Side-chain changes in a minibinder against a PAS domain-containing protein

The target was a PAS domain-containing protein from Hyphomicrobiales.

Target sequence: MEGMFRDARLAHLFDYWRERRGNRPAPARRNIRPMEIPSILSIIHLIDVYENPLAFRHRLIGSEIIEALGRDVTGKWVDEEIYGEMAGEVFDGLAAVAWEMRPYRRLSRLDWIARPWLAMESLEMPLLDDDGRVNMILVGSSHFTVGADWGVARRLSWPITV

Starting binder sequence: MTDAELAAEALDKRLHDIRAWSMEVGDLSLEEYKEELRAAFEVVRQELGEVDDETFSRVEERHFRAGVAEWEELYGARHR

This is the structural model for those sequences.
Amino acid sequence: MEGMFRDARLAHLFDYWRERRGNRPAPARRNIRPMEIPSILSIIHLIDVYENPLAFRHRLIGSEIIEALGRDVTGKWVDEEIYGEMAGEVFDGLAAVAWEMRPYRRLSRLDWIARPWLAMESLEMPLLDDDGRVNMILVGSSHFTVGADWGVARRLSWPITV
Amino acid sequence: MTDAELAAEALDKRLHDIRAWSMEVGDLSLEEYKEELRAAFEVVRQELGEVDDETFSRVEERHFRAGVAEWEELYGARHR
């Protein structure tokens, strides 16, 4: 797993999440303690999962992510207002995490916000409520520059077996 | 911007994130919250290398005081 991530901070976050889950499919939000990972909080954000209908809302977003996106989306829904043409893919990705109860690694271009020189590696991981349902998604996002000839598809996704 | 100003800005952002995430937990007593802030701030100090003591103390104190005030505003009434 440690060789999977481009950014070591995502490997750190994944190891932490795995440790906190114990023998459950995923940890609860209360098992994620900021004092245990203070050095990586800036690349983490937290998404609320709502049901009936399924929807996602940004609950907390780290400062490095705000800088990379150029705006603070705390409190805003995952929709076209925020993600434009990528909204469906972002939504479906979060739905997969919630439905499958397992982490995903993703690699994305940010050309949809007119930043084709910017790419993002992300790690999306479920968090459970007391009833064992996914009620939040813990996300790490690392941003890096890429050349004009970077050939990665707009978005690639890999589930992670834990 | 000077090197000192850049370091202060970086530290400010890191301590802000700690304060926000710790407040979001929601189940800490005031004393537990204070301890969490102090512990996490110290880890950041060590990981950022040698930020000078004056800069660290100034930014840390500001965030510590802000965090306590926010905790009291959000949760203080429920202890009455």
């Amino acid at each position: 797993m440690e060789g999977m991530f481009r950014d070591a901070r995502l490997a750190h976050l994944f190891d932490y999440w795995r440790e906190r889950r114990g023998n459950r499919p995923a940890p609860a939000r209360r098992n994620i303690r900021p004092m245990e990972i203070p050095s990586i909080l800036s690349i983490i954000h937290l998404i609320d999962v709502y049901e009936n209908p399924l929807a996602f809302r940004h609950r907390l977003i780290g400062s490095e992510i705000i800088e990379a996106l150029g705006r603070d989306v705390t409190g805003k829904w995952v929709d076209e207002e925020i993600y434009g043409e990528m909204a469906g893919e972002v939504f479906d990705g979060l739905a997969a995490v919630a439905w499958e109860m397992r982490p995903y690694r993703r690699l994305s271009r940010l050309d949809w916000i007119a930043r084709p020189w910017l790419a993002m590696e992300s790690l999306e991981m479920p968090l459970l409520d007391d009833d064992g349902r996914v009620n939040m998604i813990l996300v790490g996002s690392s941003h890096f520059t890429v050349g004009a000839d970077w050939g990665v598809a707009r978005r690639l996704s890999w589930p992670i077996t834990v | 911007m000077t090197d000192a100003e850049l370091a202060a800005e970086a530290l400010d952002k890191r301590l802000h994130d700690i304060r926000a995430w710790s407040m979001e937990v929601g189940d800490l007593s005031l004393e537990e919250y204070k301890e969490e802030l102090r512990a996490a701030f110290e880890v950041v100090r060590q990981e950022l290398g040698e930020v000078d003591d004056e800069t660290f103390s100034r930014v840390e104190e500001r965030h510590f005081r802000a965090g306590v005030a926010e905790w009291e505003e959000l949760y203080g009434a429920r202890h009455r």

All structures and binding outcomes described here were computed, and none was measured.

Applied together to the starting binder, which served as the first reference, L28V and E36K were predicted to be neutral for binding. The binder's Leu28, in a loop, had only grazed target Arg33, and its Glu36, in helix 3, had rested against target Pro34 and Met35. Neither replacement made a steady contact. The pose shifted, bringing binder His16 to target Ile61, Ser63 and Ile66 while binder Ile18 left Pro38 and Leu41. Gains and losses may have cancelled, and neither change was kept.

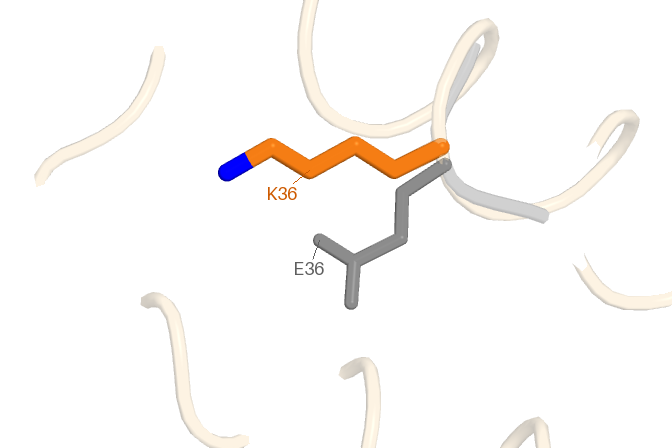
E36K, with the old binder laid onto the new pose and no target residue near enough to draw; in the close-ups, old side chains are gray, new ones orange and target residues blue. The close-ups each come from a single predicted structure, whose polar contacts are dashed; the text follows the consensus of the predictions, so the two can differ.

The D17N variant was predicted to bind worse than the reference. Asp17, in the binder's first helix, lay against target Ser42 and Ser63 and formed hydrogen bonds to both the backbone and the side chain of Ser63. With asparagine, the binder could not be placed reliably. An amide is close to a carboxylate in size but replaces one accepting oxygen with a donor group, which may have suited Ser63 poorly.

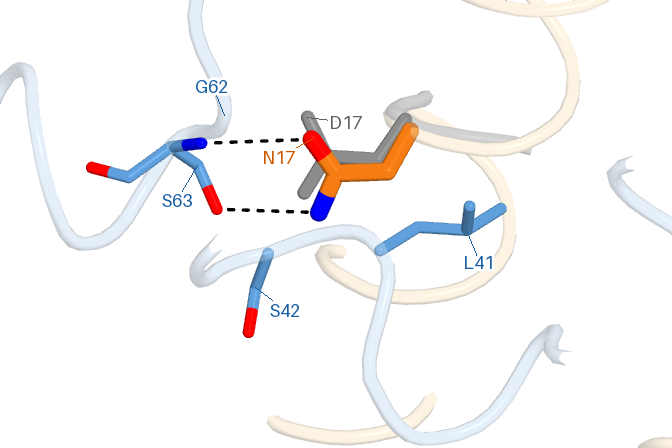
D17N beside target Leu41, Ser42, Gly62 and Ser63.

The D17S variant was modelled to be as good a binder as the reference. Serine retained both kinds of hydrogen bond to target Ser63 and sat against Leu41 and Ser42. In this background a small hydroxyl could apparently stand in for the carboxylate, so a negative charge was not essential. The reference kept Asp17.

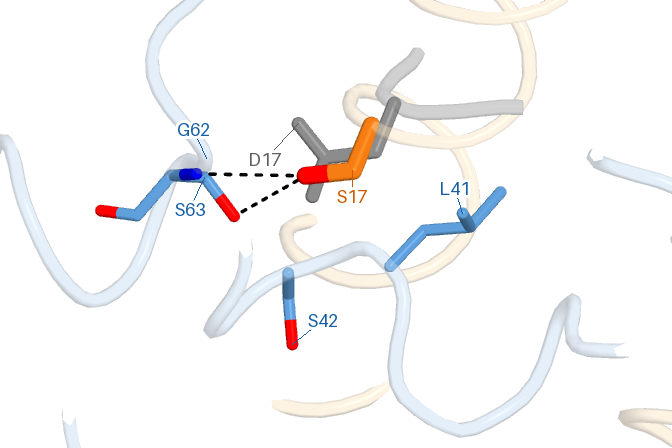
D17S beside target Leu41, Ser42, Gly62 and Ser63.

In the D17P variant, the predicted interaction with the target was weakened, and no dependable pose emerged. Proline offers no side-chain partner for target Ser63, and it lacks the backbone amide hydrogen that a helix normally uses. Either shortcoming could have accounted for the result.

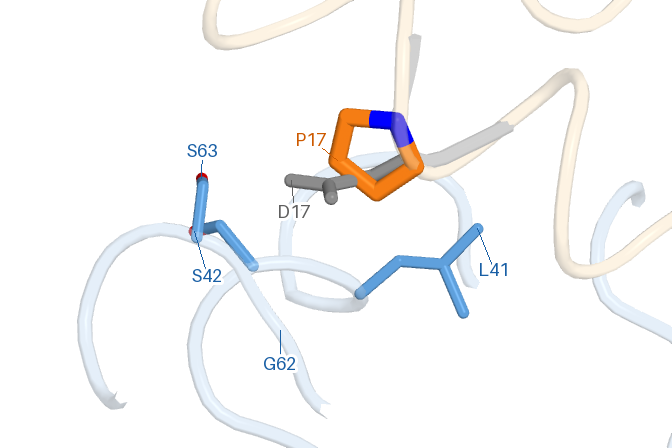
D17P beside target Leu41, Ser42, Gly62 and Ser63.

For D53S, the calculation showed essentially no difference from the reference. Position 53, in the binder's fourth helix, had no lasting contact with the target as either aspartate or serine, which probably explained the indifference. The change was not retained.

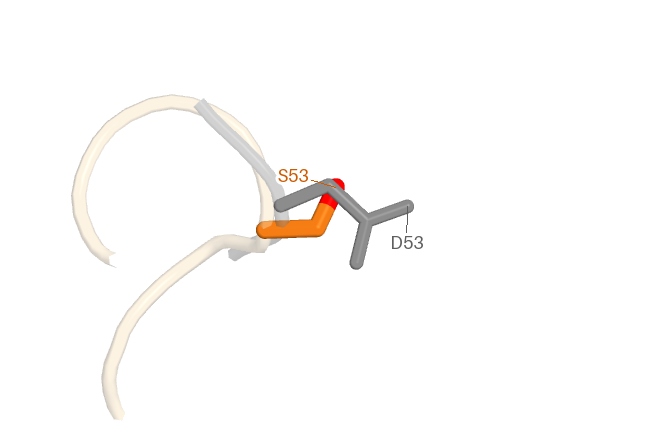
D53S, with no target residue near enough to draw.

A39K was predicted to be neutral for binding. In helix 3, the binder's Ala39 had just brushed target Met35. The longer lysine lay against that methionine, but the neighboring binder Ala40 lost touch with target Pro38. One nonpolar contact seemed to have been traded for another, and the starting binder remained the reference.

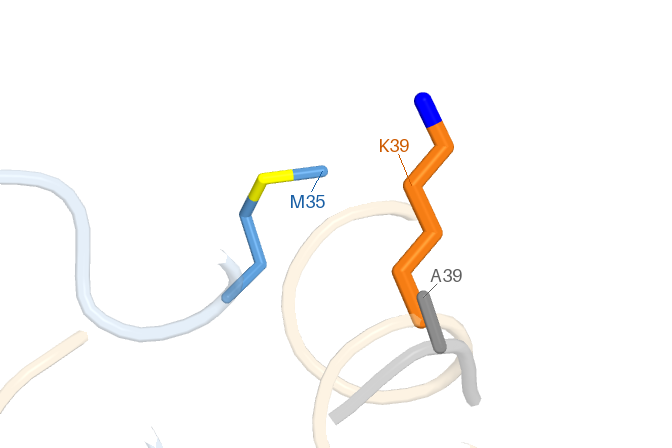
A39K beside target Met35.

The M23E variant was computed to bind far better. Position 23, in the binder's second helix, made no steady target contact before or after the change. Elsewhere, binder Asp17 gained contact with target Leu41, and binder Ile18 and Tyr33 with Met35, while Trp21 and Ala40 lost contact with target His45 and Met35, respectively. These adjustments did not clearly explain so large a gain. Attraction to target Arg29 and Arg59, already paired with the adjacent binder Glu24, may have contributed. This variant became the reference.

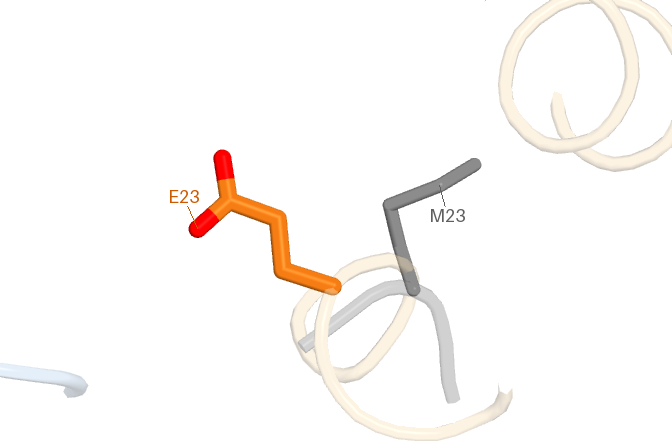
M23E, with no target residue near enough to draw.

The D17L variant was, by prediction, a far worse binder than the new reference, and its position on the target was uncertain. Asp17 had been nestled among target Leu41, Ser42, Gly62 and Ser63. Leucine is bulkier and cannot replace the hydrogen bonds to Ser63, so it would probably have covered polar groups without giving them partners.

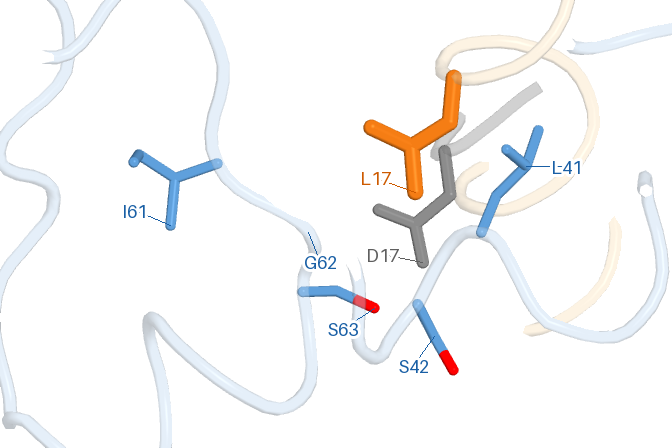
D17L beside target Leu41, Ser42, Ile61, Gly62 and Ser63.

When W21E and A40L were combined, the modelled interaction was greatly weakened, leaving no trustworthy pose. Trp21, in a binder loop, had lain among target Arg29, Pro34, Leu41, Ile44, Leu46 and Leu60, while Ala40 had touched Pro38. Exchanging a broad aromatic ring for a charge in such a hydrophobic site was a likely cause, although the larger residue at position 40 could also have been responsible. Both changes were discarded.

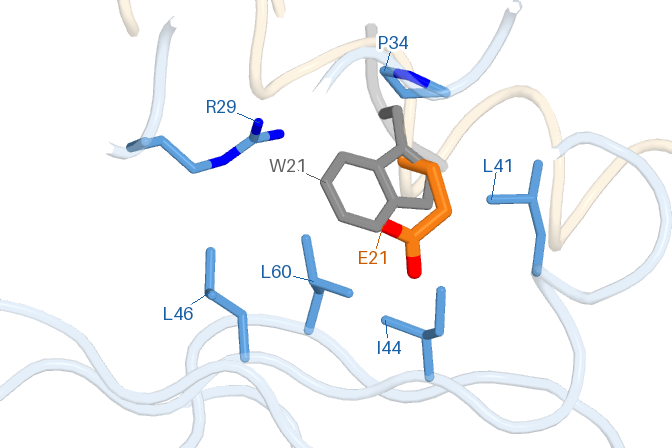
W21E beside target Arg29, Pro34, Leu41, Ile44, Leu46 and Leu60.

For Y33F, the prediction was a step down from the reference. Tyrosine and phenylalanine at this position in binder helix 3 both rested on target Met35. The contacts therefore did not explain the cost of removing the hydroxyl, and Tyr33 stayed.

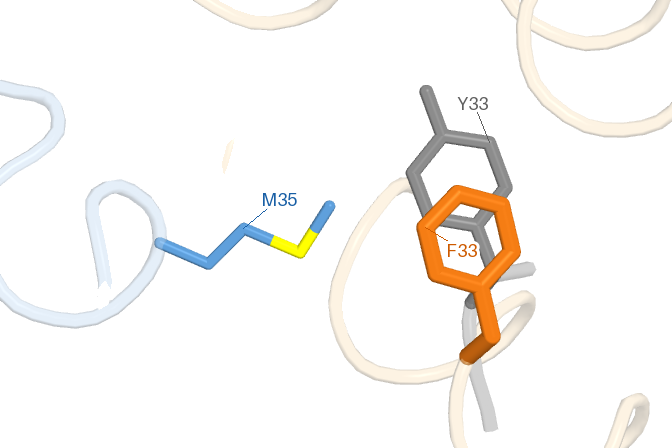
Y33F beside target Met35.

E36F was predicted to be highly beneficial for binding. The binder's Glu36 had touched only Met35 in this reference, whereas phenylalanine reached target Pro34, Met35 and Leu41. All three are nonpolar, and an aromatic ring could plausibly cover them better than either glutamate or the lysine tried earlier. Binder Lys13 and His16 also gained contact with target Ser63, and His16 formed a hydrogen bond to the Ile61 backbone, although binder Arg14 and Ile18 lost contacts. E36F joined M23E in the reference.

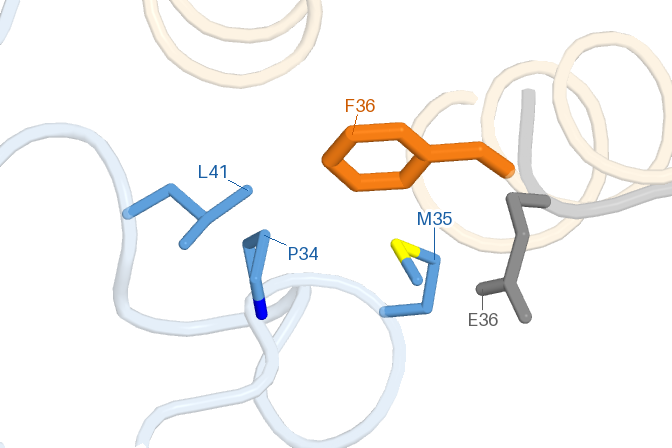
E36F beside target Pro34, Met35 and Leu41, with the old binder laid onto the new pose.

The D17S variant, remade on this reference, was computed to bind far worse. Serine kept a hydrogen bond to the backbone of target Ser63, but not the one to its side chain, and no longer touched Leu41 or Ser42. Binder Lys13 also lost its salt bridge with target Glu67, and His16 its bond to Ile61. New contacts by binder Ile18, Trp21 and Glu24 evidently did not compensate. Serine thus appeared adequate only in a background where it could reproduce both of aspartate's bonds to Ser63, and Asp17 was retained.

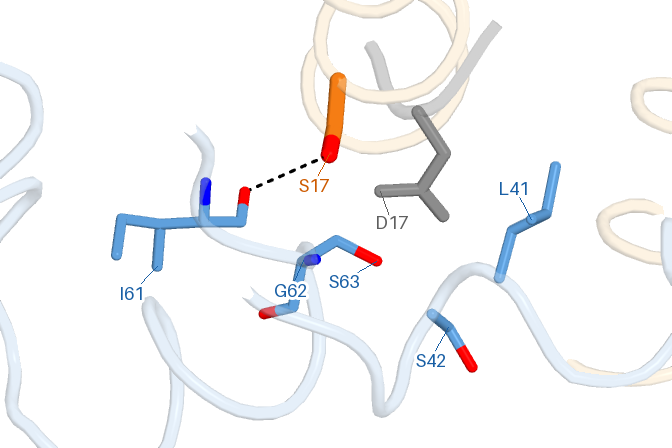
D17S beside target Leu41, Ser42, Ile61, Gly62 and Ser63.

The variant carrying R14Q and L28M was modelled to be a better binder than the reference. Position 14, in binder helix 1, only skimmed the target as either residue, and methionine at position 28 lay on target Met35 as leucine had. The clearer differences were elsewhere: binder Trp21 gained contact with target Ile32 and Ile44, and Glu23 formed a salt bridge with Arg29, while His16 loosened its hold. Removing a positive charge may have helped beside the target's arginines, but neither change could be credited alone. Both were carried forward.

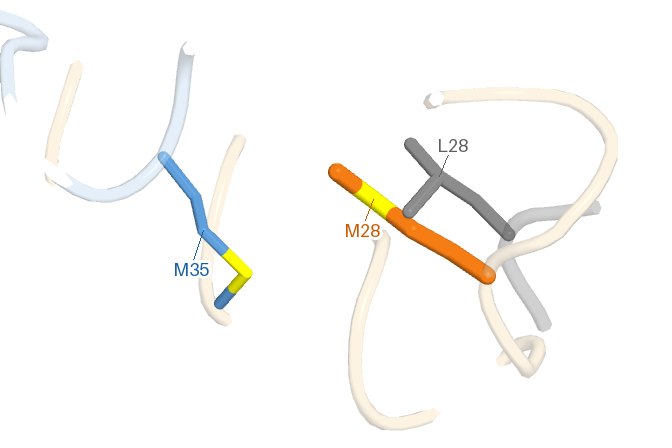
L28M beside target Met35.

With E23Q and E24Q together, the predicted interaction was greatly weakened. In the reference, binder Glu23 formed salt bridges with target Arg29 and Arg59, and Glu24 formed one with Arg29. Gln23 scarcely reached Arg59, while Gln24 lay against both arginines with no charge to pair with them. Since glutamine nearly preserves the shape of glutamate, the loss pointed to the negative charges, without showing which mattered more. Both glutamates were kept.

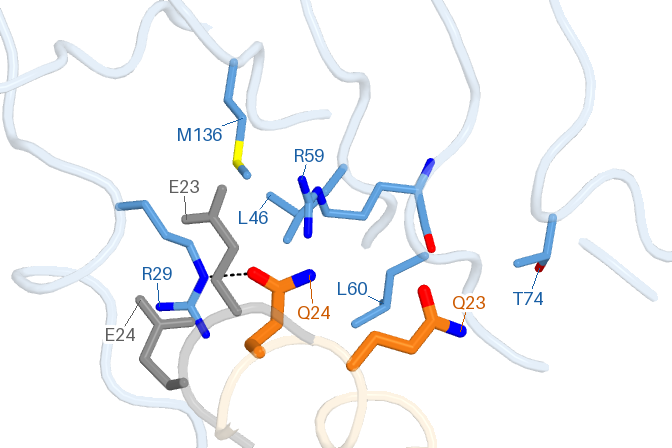
E24Q and E23Q beside target Arg29, Leu46, Arg59, Leu60, Thr74 and Met136, with the old binder laid onto the new pose.

For E23D, the computed binding was on a par with the reference. The shorter aspartate still formed salt bridges with target Arg29 and Arg59, suggesting that charge counted for more than length at this binder position. Glu23 remained in place.

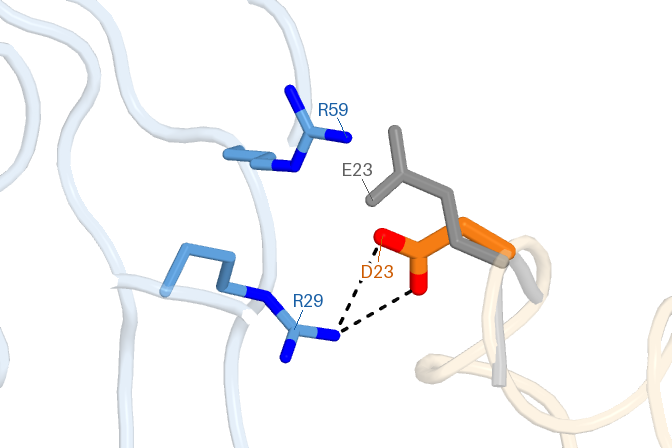
E23D beside target Arg29 and Arg59.

Applied together, F36E and A40L were predicted to be highly detrimental. The restored binder Glu36 made no steady contact, giving up the ring's coverage of target Pro34, Met35 and Leu41. Binder Leu40 reached Met35, but Met28 lost it. The result agreed with the earlier gain from E36F, although A40L was never tested alone and may have added to the loss. The reference was unchanged.

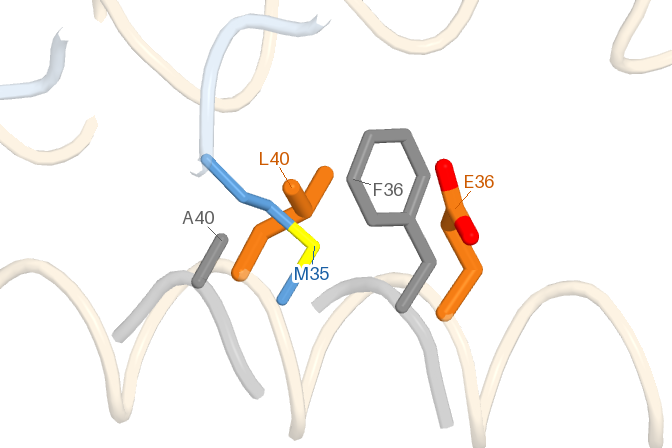
F36E and A40L beside target Met35, with the old binder laid onto the new pose.

The H16R variant was expected to bind about as well as the reference. His16, in binder helix 1, had only lightly touched the target. Arginine formed a hydrogen bond to the backbone of target Ile61, lay against Ile66 and made a salt bridge with Asp72, while binder Asp17 lost contact with Leu41. The cost of ordering and desolvating a long charged side chain may have offset the new interactions, and the change was not adopted.

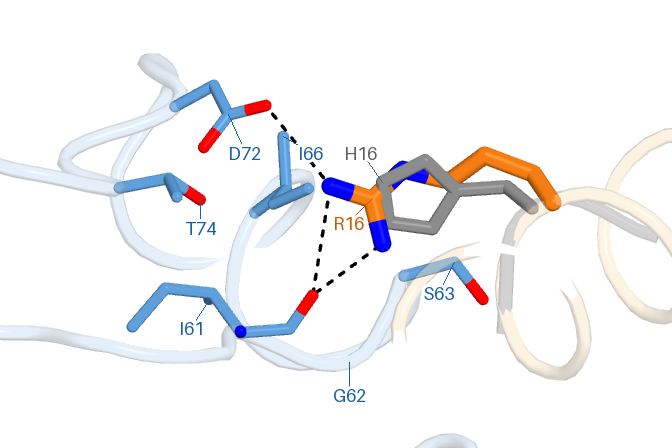
H16R beside target Ile61, Gly62, Ser63, Ile66, Asp72 and Thr74.

The best design overall carried R14Q, M23E, L28M and E36F. It was predicted to bind far better than the starting binder, and its interface was modelled with confidence.

Final binder sequence: MTDAELAAEALDKQLHDIRAWSEEVGDMSLEEYKEFLRAAFEVVRQELGEVDDETFSRVEERHFRAGVAEWEELYGARHR

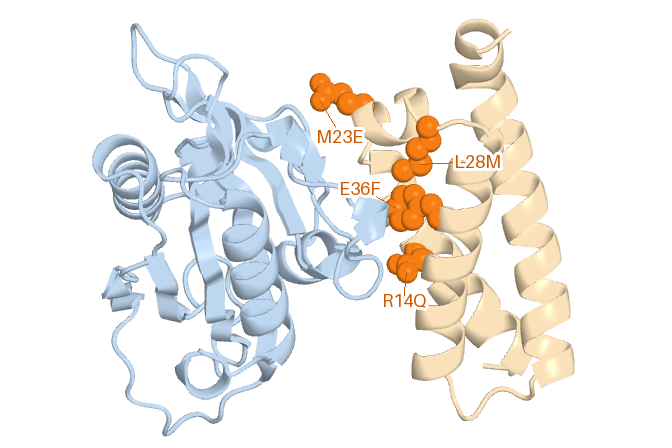
The final complex, with the target pale blue, the binder pale orange and the side chains that differ from the start shown as orange spheres.

The predictions favored a binder that matched three kinds of surface on this target. The first was hydrophobic and was best covered by aromatic side chains: binder Trp21 against target Ile32, Pro34, Ile44, Leu46 and Leu60, and binder Phe36 against Pro34, Met35 and Leu41. Binder Ala20, Met28 and Val43 added nonpolar contacts around them, and tyrosine was preferred to phenylalanine at position 33. The second was the polar site at target Ser63, where aspartate was the most dependable choice for binder position 17, with Lys13 pairing with target Glu67 nearby. The third was the basic pair of target Arg29 and Arg59, which favored acidic residues at binder positions 23 and 24, with glutamate or aspartate serving at 23.

The predictions argued against asparagine, proline or leucine at binder position 17, against relying on serine there, and against neutralizing the acidic pair. Glutamate in place of either Trp21 or Phe36 also fared poorly, though both changes were accompanied by A40L. Added contacts at the margins, from Arg16 or Lys39, brought no predicted gain.